An aspartate in an Asp-Thr-Gly motif, the signature of aspartic proteases, was the most distinctive residue of this site. It belonged to the target, a peptidase A2 domain-containing protein from a Bacteroidota bacterium. All structures and binding outcomes described here came from computation, and none was measured.

Target sequence: MPKATSIKIPITIENIDGDGYHLFMEIKIGRKKLRALVDTGASKSVIGKESISKLKGVESVSESESQAKGIGEQMLDTTIARINKLKMGTAELRNLHVGVLDLSHIRSTYKSIGIDPFTIIIGGDVLAHFGAVINYKKSWIQITVCP

Starting binder: SDEEGRRIFANDPARAREYVRRVLIAQGVIPPSTDPRVERKVDRYFKIMLDWVEGYGDSFSEALQEFLFLLRLMQQ

Backbone model:
């Protein structure tokens, strides 16, 4: 029976406006290190449209858009991209489907309050896949990788 | 509506600010209060929403949807 491996990935926890706690971690797509927002309130992970042109291995899913229109019409306003390989610590996700949104206004708002903006949101699809456990005291996210 | 929302935000800053207050209350960002700390939050988010309504050109509803998304992110 292959053994699951536990990985701890550092996160940065920012308290914004004294009310909310925002969790950021580093991820990699291709050779690029990206700042990711960890968002348990998002069911699907999302990448900023304005960031895609700077990345290799992220492909628009135009044929899936046509199929999604036929099957899941309510998702028409969400463009889909496929990330060939996303790395979180030493763990990998291949062929991850993410929503594409214009995050430029949100990213500008983060800059205006002195917080480095993120380029990708890691949502419940990825977090559930890895059985993620957030440790606020130690400032890490622990994930489980099954070979 | 898109037309009504854009008209208010273009022409009636007091009504626009109160629109933002009601959205913030409905989203749980602030209580229904006139406390100075609450008023400062309303002013901050009002300025953000105003900037975004102008930046989105023709669609108030798209600006509102992104604003609601921002509010959720800020309350994590």
């Amino acid at each position: 029976m292959p053994k699951a491996t536990s990985i701890k990935i550092p996160i940065t926890i920012e308290n914004i406006d004294g009310d909310g706690y925002h969790l950021f971690m580093e991820i990699k797509i291709g050779r690029k290190k990206l700042r990711a927002l960890v968002d348990t309130g998002a069911s699907k992970s999302v990448i900023g449209k304005e960031s895609i042109s700077k990345l290799k291995g992220v492909e628009s899913v135009s044929e899936s858009e046509s199929q999604a229109k036929g099957i899941g019409e309510q998702m028409l306003d969400t463009t889909i991209a496929r990330i060939n390989k996303l790395k979180m610590g030493t763990a990998e996700l291949r062929n991850l489907h993410v929503g594409v949104l214009d995050l430029s206004h949100i990213r500008s708002t983060y800059k205006s309050i002195g917080i480095d903006p993120f380029t990708i949101i890691i949502g419940g699809d990825v977090l559930a896949h890895f059985g993620a456990v957030i440790n606020y005291k130690k400032s890490w996210i622990q994930i489980t990788v099954c070979p | 509506s898109d037309e009504e929302g854009r008209r208010i935000f273009a022409n009636d800053p007091a009504r626009a600010r109160e629109y933002v207050r009601r959205v913030l209350i409905a989203q749980g960002v602030i209580p229904p209060s006139t406390d100075p700390r609450v008023e400062r939050k309303v002013d901050r988010y009002f300025k953000i929403m105003l900037d975004w309504v102008e930046g989105y050109g023709d669609s108030f509803s798209e600006a509102l949807q992104e604003f609601l998304f921002l509010l959720r992110l800020m309350q994590q």

That aspartate, Asp39, formed a salt bridge with binder Arg72 and a hydrogen bond with binder Gln76. Nearby, a target helix presented His105, Ile106, Thr109 and Tyr110 to the binder's third and fourth helices, while the target's Asp17 and Asp19 paired with binder Arg44 and Lys41. Each mutant was built on the best design so far, called the reference, and compared with it.

## Mutant 1: position 73

L73A lowered predicted affinity sharply. Leu73, in binder helix 4, had rested against the target's Leu37 and Ile106, with a backbone hydrogen bond to His22. The mutant could not be placed reliably; alanine was probably too small to cover that hydrophobic patch.

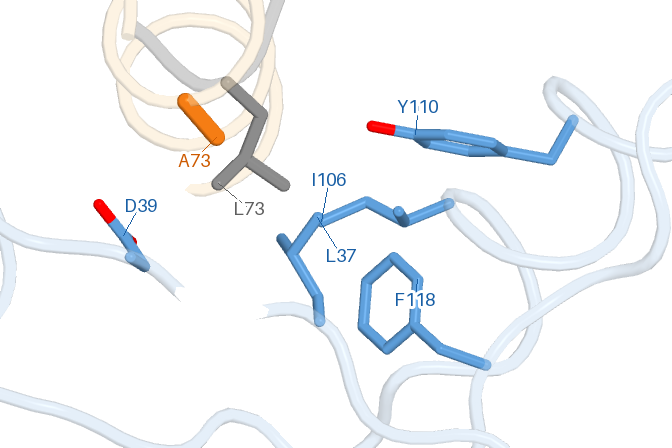
L73A overlaid on the earlier pose near target Leu37 and Ile106, with the old side chain gray, the new one orange and target residues blue. Throughout, dashed lines are the polar contacts of just the one model drawn; some don't hold up in repeat predictions, and the text doesn't count them.

## Mutant 2: three aromatic rings

F46H/W52Y/M74F ranked lower. Binder Trp52 had covered the target's His105 and Ile106, Met74 had met Tyr110, and Phe46 had no lasting contact. Without a trustworthy model of the complex, the loss could not be assigned to one mutation.

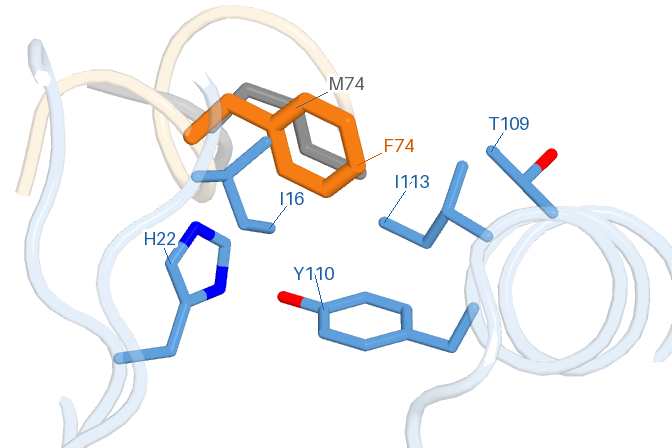
M74F beside target Ile16, His22 and Tyr110.

## Mutant 3: positions 48, 66 and 73

Computed binding fell steeply with I48M/E66I/L73Q, and no dependable pose emerged. Binder Ile48 had only grazed the target's Thr109, and Glu66 had leaned on Ile106. A polar amide in Leu73's hydrophobic surroundings was a plausible cause, though not an isolated one.

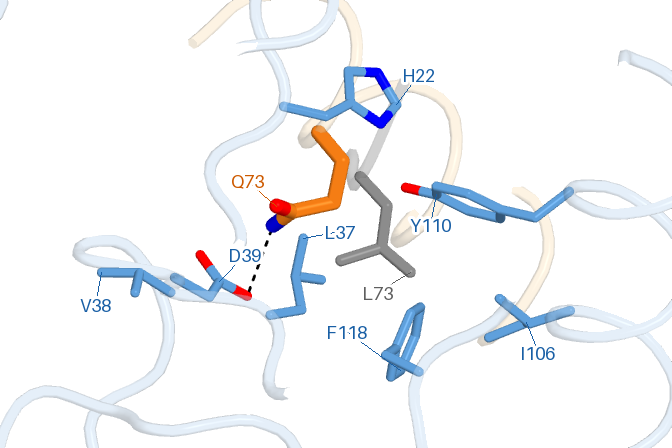
L73Q among target His22, Leu37 and Ile106.

## Mutant 4: position 52

W52Y alone was computed to be unfavorable, and its placement was uncertain. Tyrosine offered a smaller ring than tryptophan to the target's His105 and Ile106, perhaps too little in this starting context. This mutation may have accounted for mutant 2's decline.

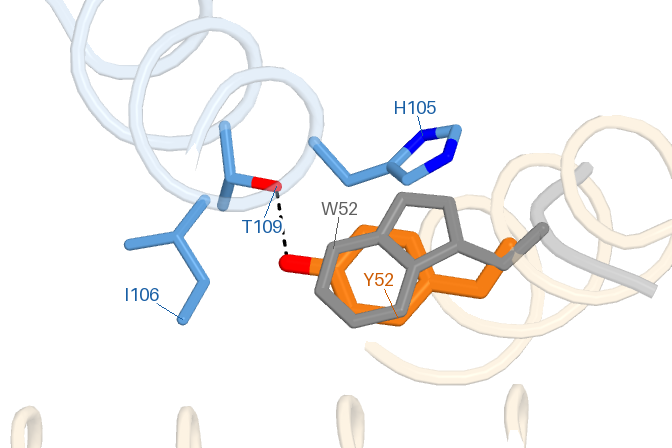
W52Y facing target His105, Ile106 and Thr109.

## Mutant 5: position 74

M74F left predicted affinity essentially unchanged. Where methionine had touched the target's Tyr110, the ring also reached Ile16, His22 and Ile113, and binder Gln76 gained a hydrogen bond to the backbone of target Thr40. Broader contact brought no clear benefit, so the starting design remained the reference.

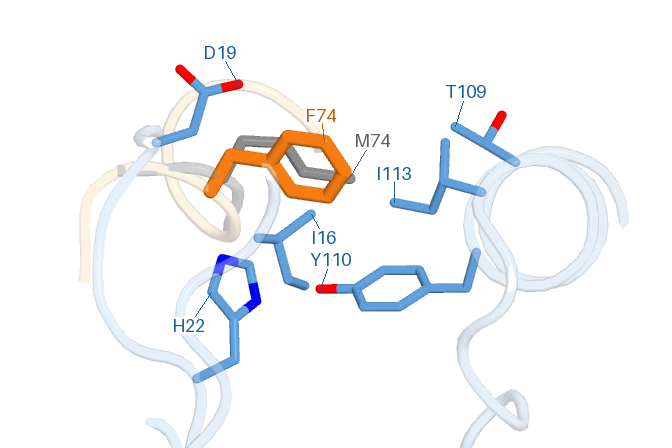
M74F surrounded by target Ile16, His22, Tyr110 and Ile113.

## Mutant 6: the end of helix 4

R72Q/L73V/M74L ranked far lower and gave no reliable pose. Glutamine lacked the charge binder Arg72 had offered to the target's Asp39, valine had less reach than Leu73, and leucine reshaped the side chain facing target Tyr110. Any of these could have contributed.

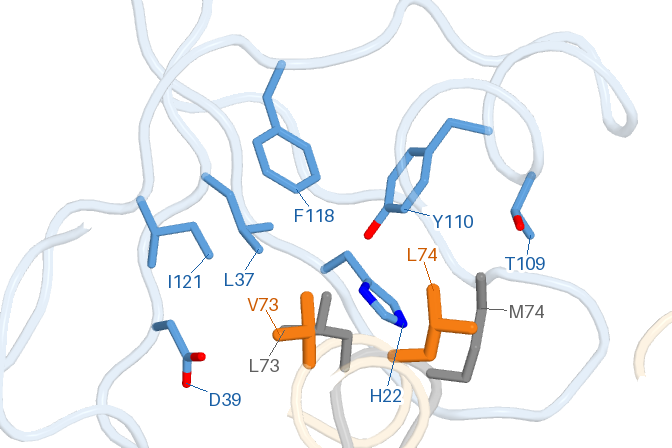
M74L and L73V near target His22, Leu37 and Tyr110.

## Mutant 7: both contact helices

K41V/Y56L/F69Y/R72K was expected to hurt greatly, and its docking was unresolved. It removed binder Lys41's charge opposite the target's Asp19 and Tyr56's ring against His105. It also added a hydroxyl near target Ile106 and Ile121 and changed Asp39's salt-bridge partner, so no single cause stood out.

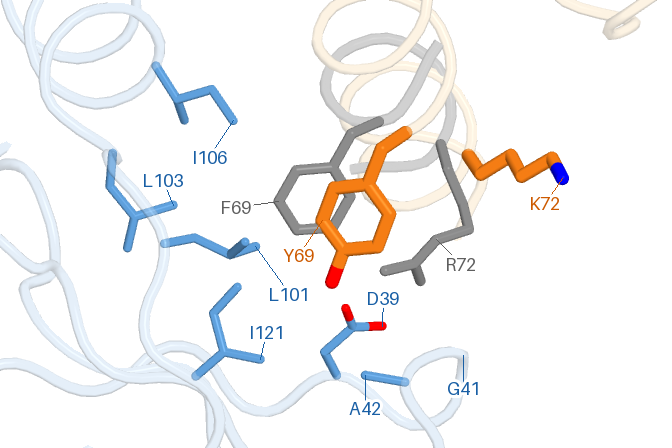
F69Y and R72K overlaid on the earlier pose near target Asp39, Ile106 and Ile121.

## Mutant 8: positions 50, 52, 66 and 74

L50V/W52Y/E66S/M74F raised predicted affinity and became the reference. Binder Tyr52 lay against the target's His105 and Ile106 and hydrogen-bonded to Thr109 and the His105 backbone. Phe74 touched target Ile16, His22 and Tyr110, Ser66 only skimmed Ile106, and Val50, like the leucine before it, had no regular target contact.

Neither W52Y nor M74F had been favorable alone, so the gain belonged to the combination. Trimming binder Glu66 may have let the tyrosine settle against the target helix, but this was not tested separately.

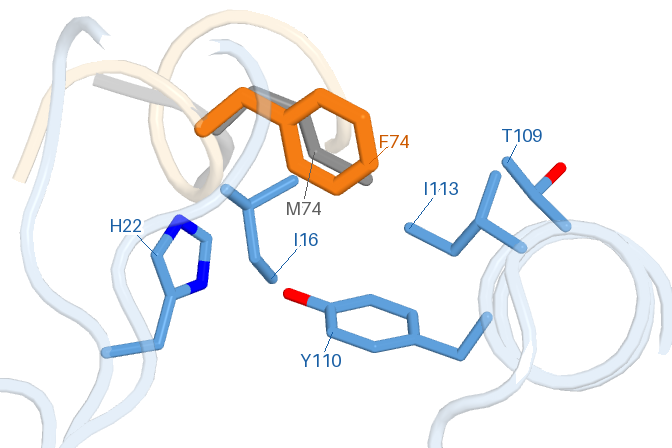
M74F next to target Ile16, His22 and Tyr110.

## Mutant 9: position 45 and the C-terminus

With Y45E/Q75D/Q76I, computed binding dropped heavily and the pose became uncertain. Binder Tyr45 and Gln75 had no persistent contacts, but Gln76 had hydrogen-bonded to the target's Asp39, which an isoleucine side chain could not do. Two added negative charges may also have suited this aspartate-rich site poorly.

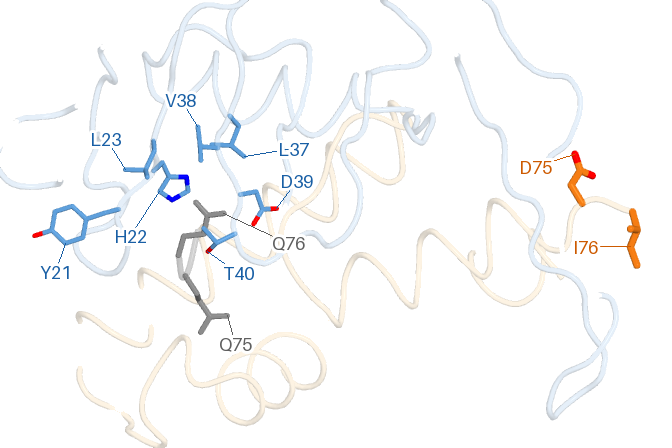
Q76I and Q75D overlaid on the earlier pose near target Tyr21, His22 and Asp39.

## Mutant 10: position 41

K41F was computed to be strongly unfavorable, with no credible pose. Lys41, in binder helix 3, had formed a salt bridge with the target's Asp19. A bulky neutral ring could not pair with that carboxylate, which likely explained the loss.

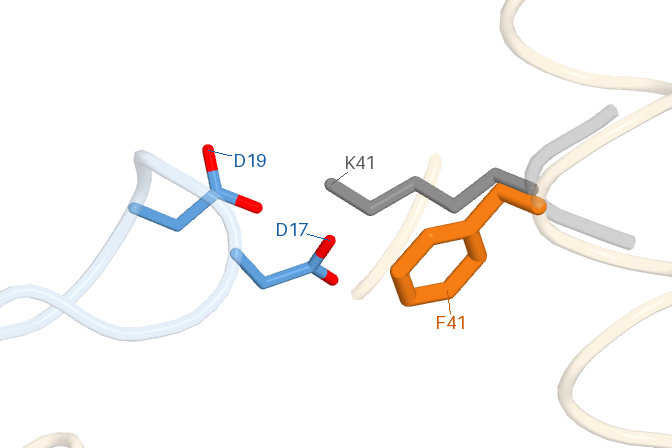
K41F overlaid on the earlier pose beside target Asp17 and Asp19.

## Mutant 11: position 52 again

Y52I ranked much lower and could not be docked with confidence. Isoleucine had neither a flat ring for the target's His105 and Ile106 nor a hydroxyl for hydrogen bonding. Hydrophobic character alone apparently did not suffice.

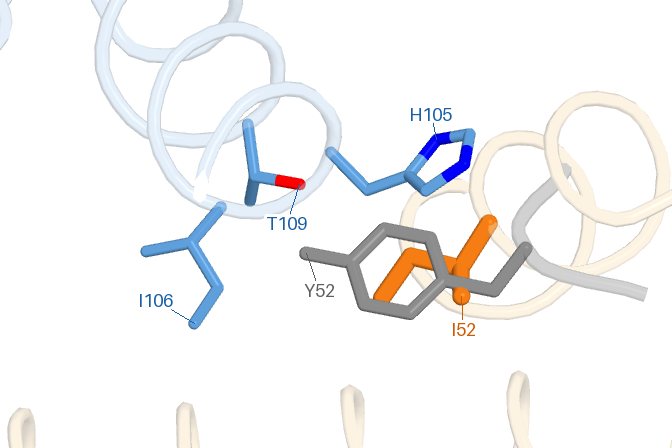
Y52I opposite target His105, Ile106 and Thr109.

## Mutant 12: position 69

Computed binding went up with F69I, making this the new reference. Binder Phe69 had touched the target's Leu101, Leu103, Ile106 and Ile121; isoleucine kept only Ile106. Meanwhile binder Tyr56 gained packing and a hydrogen bond with target Asp102, although some packing was lost at binder positions 70, 74 and 76. The smaller side chain may have allowed the helices to sit more comfortably.

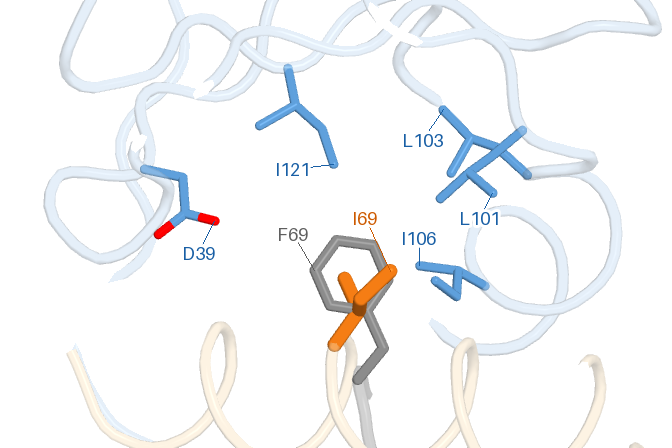
F69I near target Leu101, Leu103, Ile106 and Ile121.

## Mutant 13: positions 55, 73 and 76

Predicted affinity was far lower for G55E/L73F/Q76N. Binder Glu55 brought a negative charge close to the target's Asp102. Phe73 still touched target Leu37 and Asp39, while Asn76 bonded to Gly18 and Asp19 instead of the Tyr21 backbone. The binder shifted, losing Arg44's salt bridge to target Asp19 and Tyr52's contacts with Ile106 and the His105 backbone. Repulsion and added bulk were both possible causes.

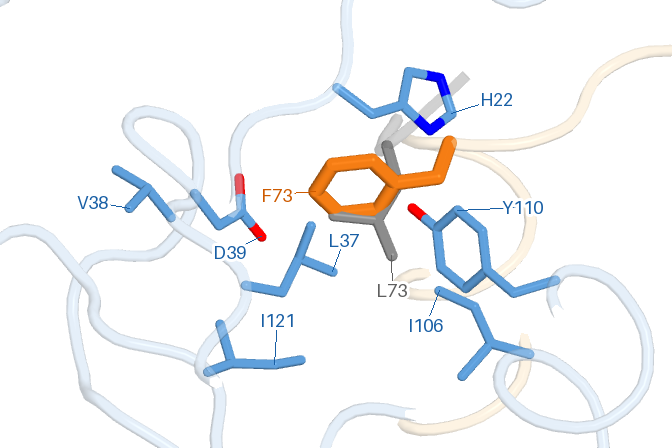
L73F among target His22, Leu37, Asp39 and Ile106.

## Mutant 14: positions 41, 44, 55 and 73

K41I/R44N/G55N/L73E was expected to hurt severely and yielded no dependable pose. It removed both of the binder's positive charges near the target's Asp19 and enlarged Gly55 beside His105. It also put a carboxylate where leucine had met target Leu37 and Asp39, probably a poor match for either.

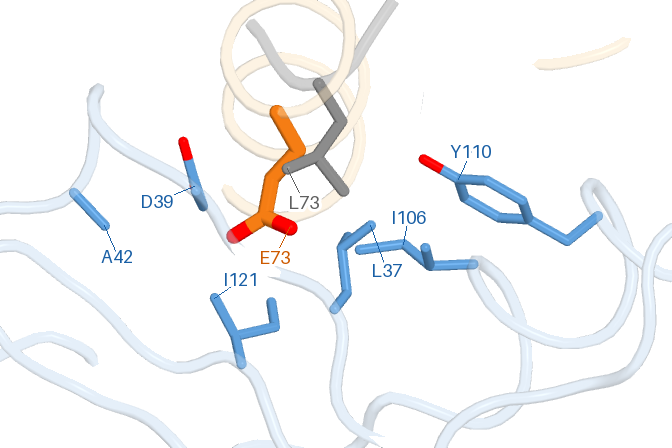
L73E overlaid on the earlier pose near target Leu37, Asp39 and Tyr110.

## Mutant 15: helices 2 and 3

R22N/F46H/D51Q ranked higher and was carried forward as the reference. None of these binder positions held a steady target contact before or after. Elsewhere, binder Leu70 gained contact with target Ile106, Leu73 with Phe118 and Phe74 with Ile16, while other packing was lost. The contacts did not clearly explain the gain.

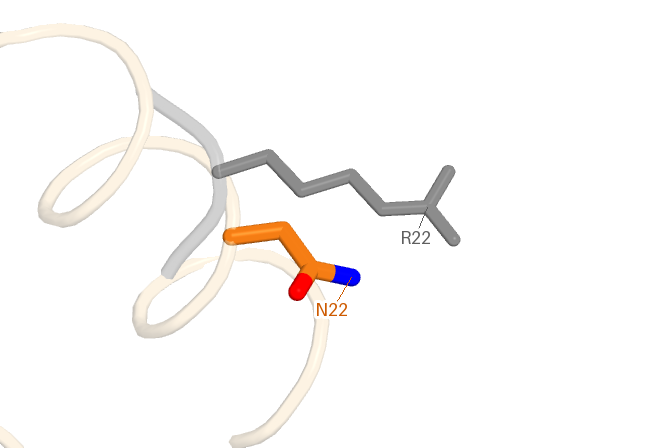
R22N, with no target residue close enough to be drawn.

## Mutant 16: position 56

Computed binding went down with Y56L. Binder Tyr56 had hydrogen-bonded to the target's Asp102 and lain against it and His105, whereas leucine held neither. Binder Asp58 also came close to the like-charged target Asp102. The ring and its hydroxyl both seemed useful at this polar edge.

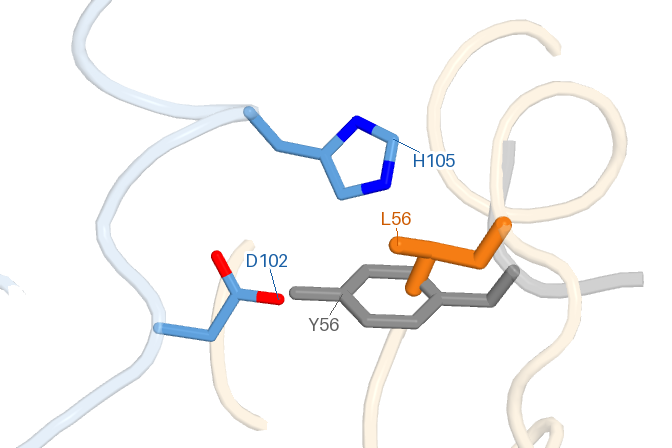
Y56L beside target Asp102 and His105.

## Mutant 17: position 70

L70G caused a large fall in predicted affinity. Binder Leu70 had covered the target's Ile106 and Thr109, and glycine scarcely met Ile106. The binder moved, gaining contacts with target Leu101 and Asp102 but losing Lys41's salt bridge and part of Tyr52's grip. Glycine probably left a gap and may have loosened helix 4.

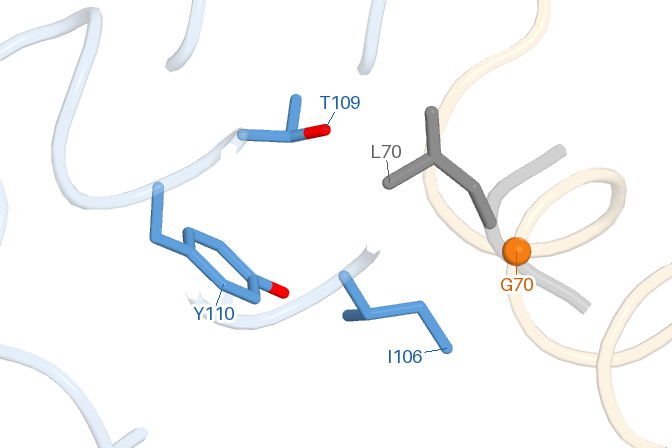
L70G facing target Ile106, Thr109 and Tyr110.

## Mutant 18: another residue at position 52

Y52R was computed to be highly unfavorable. Arginine still touched the target's His105 and hydrogen-bonded to Thr109, but lost Ile106 and the bond to the His105 backbone. Binder Lys41's salt bridge also disappeared. A flexible charged chain seemed a poor substitute for the ring.

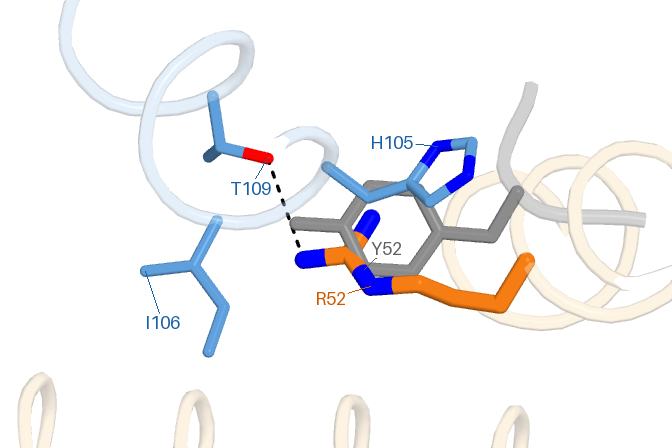
Y52R near target His105, Ile106 and Thr109.

## Mutant 19: positions 56, 69 and 70

Y56R/I69F/L70I ranked far lower. Binder Arg56 made no lasting contact, even though the target's Asp102 offered an opposite charge, and binder Asp58 approached that aspartate. Phe69 regained target Ile121 and Ile70 added Tyr110, without offsetting the loss. The result agreed with the single mutations at positions 56 and 69, but left L70I's share unknown.

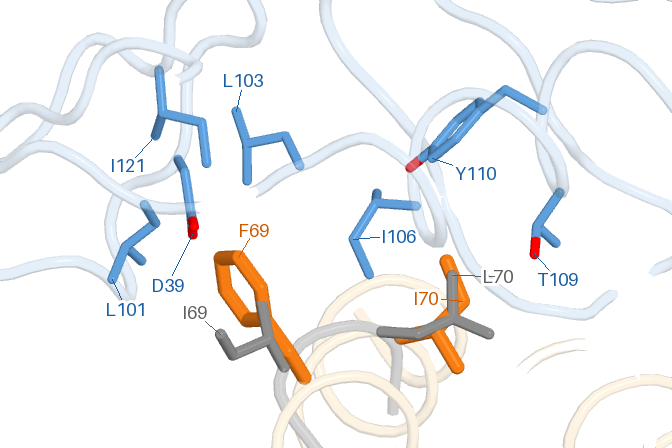
L70I and I69F near target Ile106, Thr109, Tyr110 and Ile121.

## What the predictions favored

Mutant 15 was the best design overall, with a confidently modelled interface and a far higher rank than the start. It carried R22N/F46H/L50V/D51Q/W52Y/E66S/F69I/M74F.

Final binder: SDEEGRRIFANDPARAREYVRNVLIAQGVIPPSTDPRVERKVDRYHKIMVQYVEGYGDSFSEALQSFLILLRLFQQ

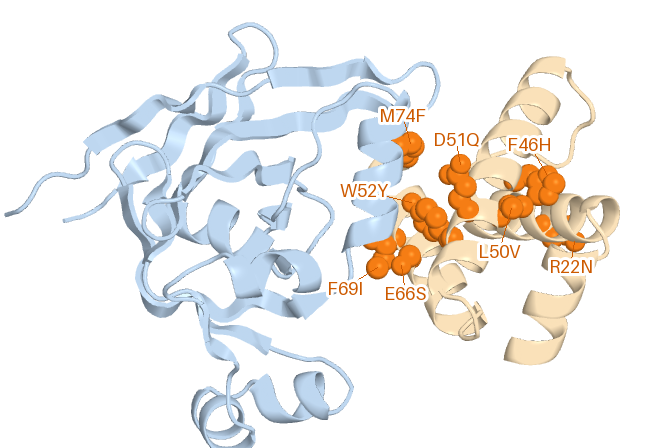
The final complex, with the target pale blue, the binder pale orange and side chains that differ from the start as orange spheres.

The predictions favored a hydrophobic core on binder helix 4: leucine at 70 against the target's Ile106 and Thr109, leucine at 73 against Leu37 and Phe118, and isoleucine rather than phenylalanine at 69. Either methionine or phenylalanine served at 74. On helix 3, they favored tyrosines at 52 and 56, combining ring packing on target His105 with hydrogen bonds to Thr109 and Asp102, although Tyr52 was favorable only alongside other mutations.

Around this core, they favored lysine at binder position 41 for the target's Asp19. Arg72 and Gln76 suited target Asp39 in the models, though neither was mutated alone. The clearest changes to avoid were shrinking binder Leu70 or Leu73, replacing either tyrosine with a nonaromatic residue, and putting a neutral ring in place of Lys41. Evidence from combined mutations also argued against new negative charges near the target's aspartates.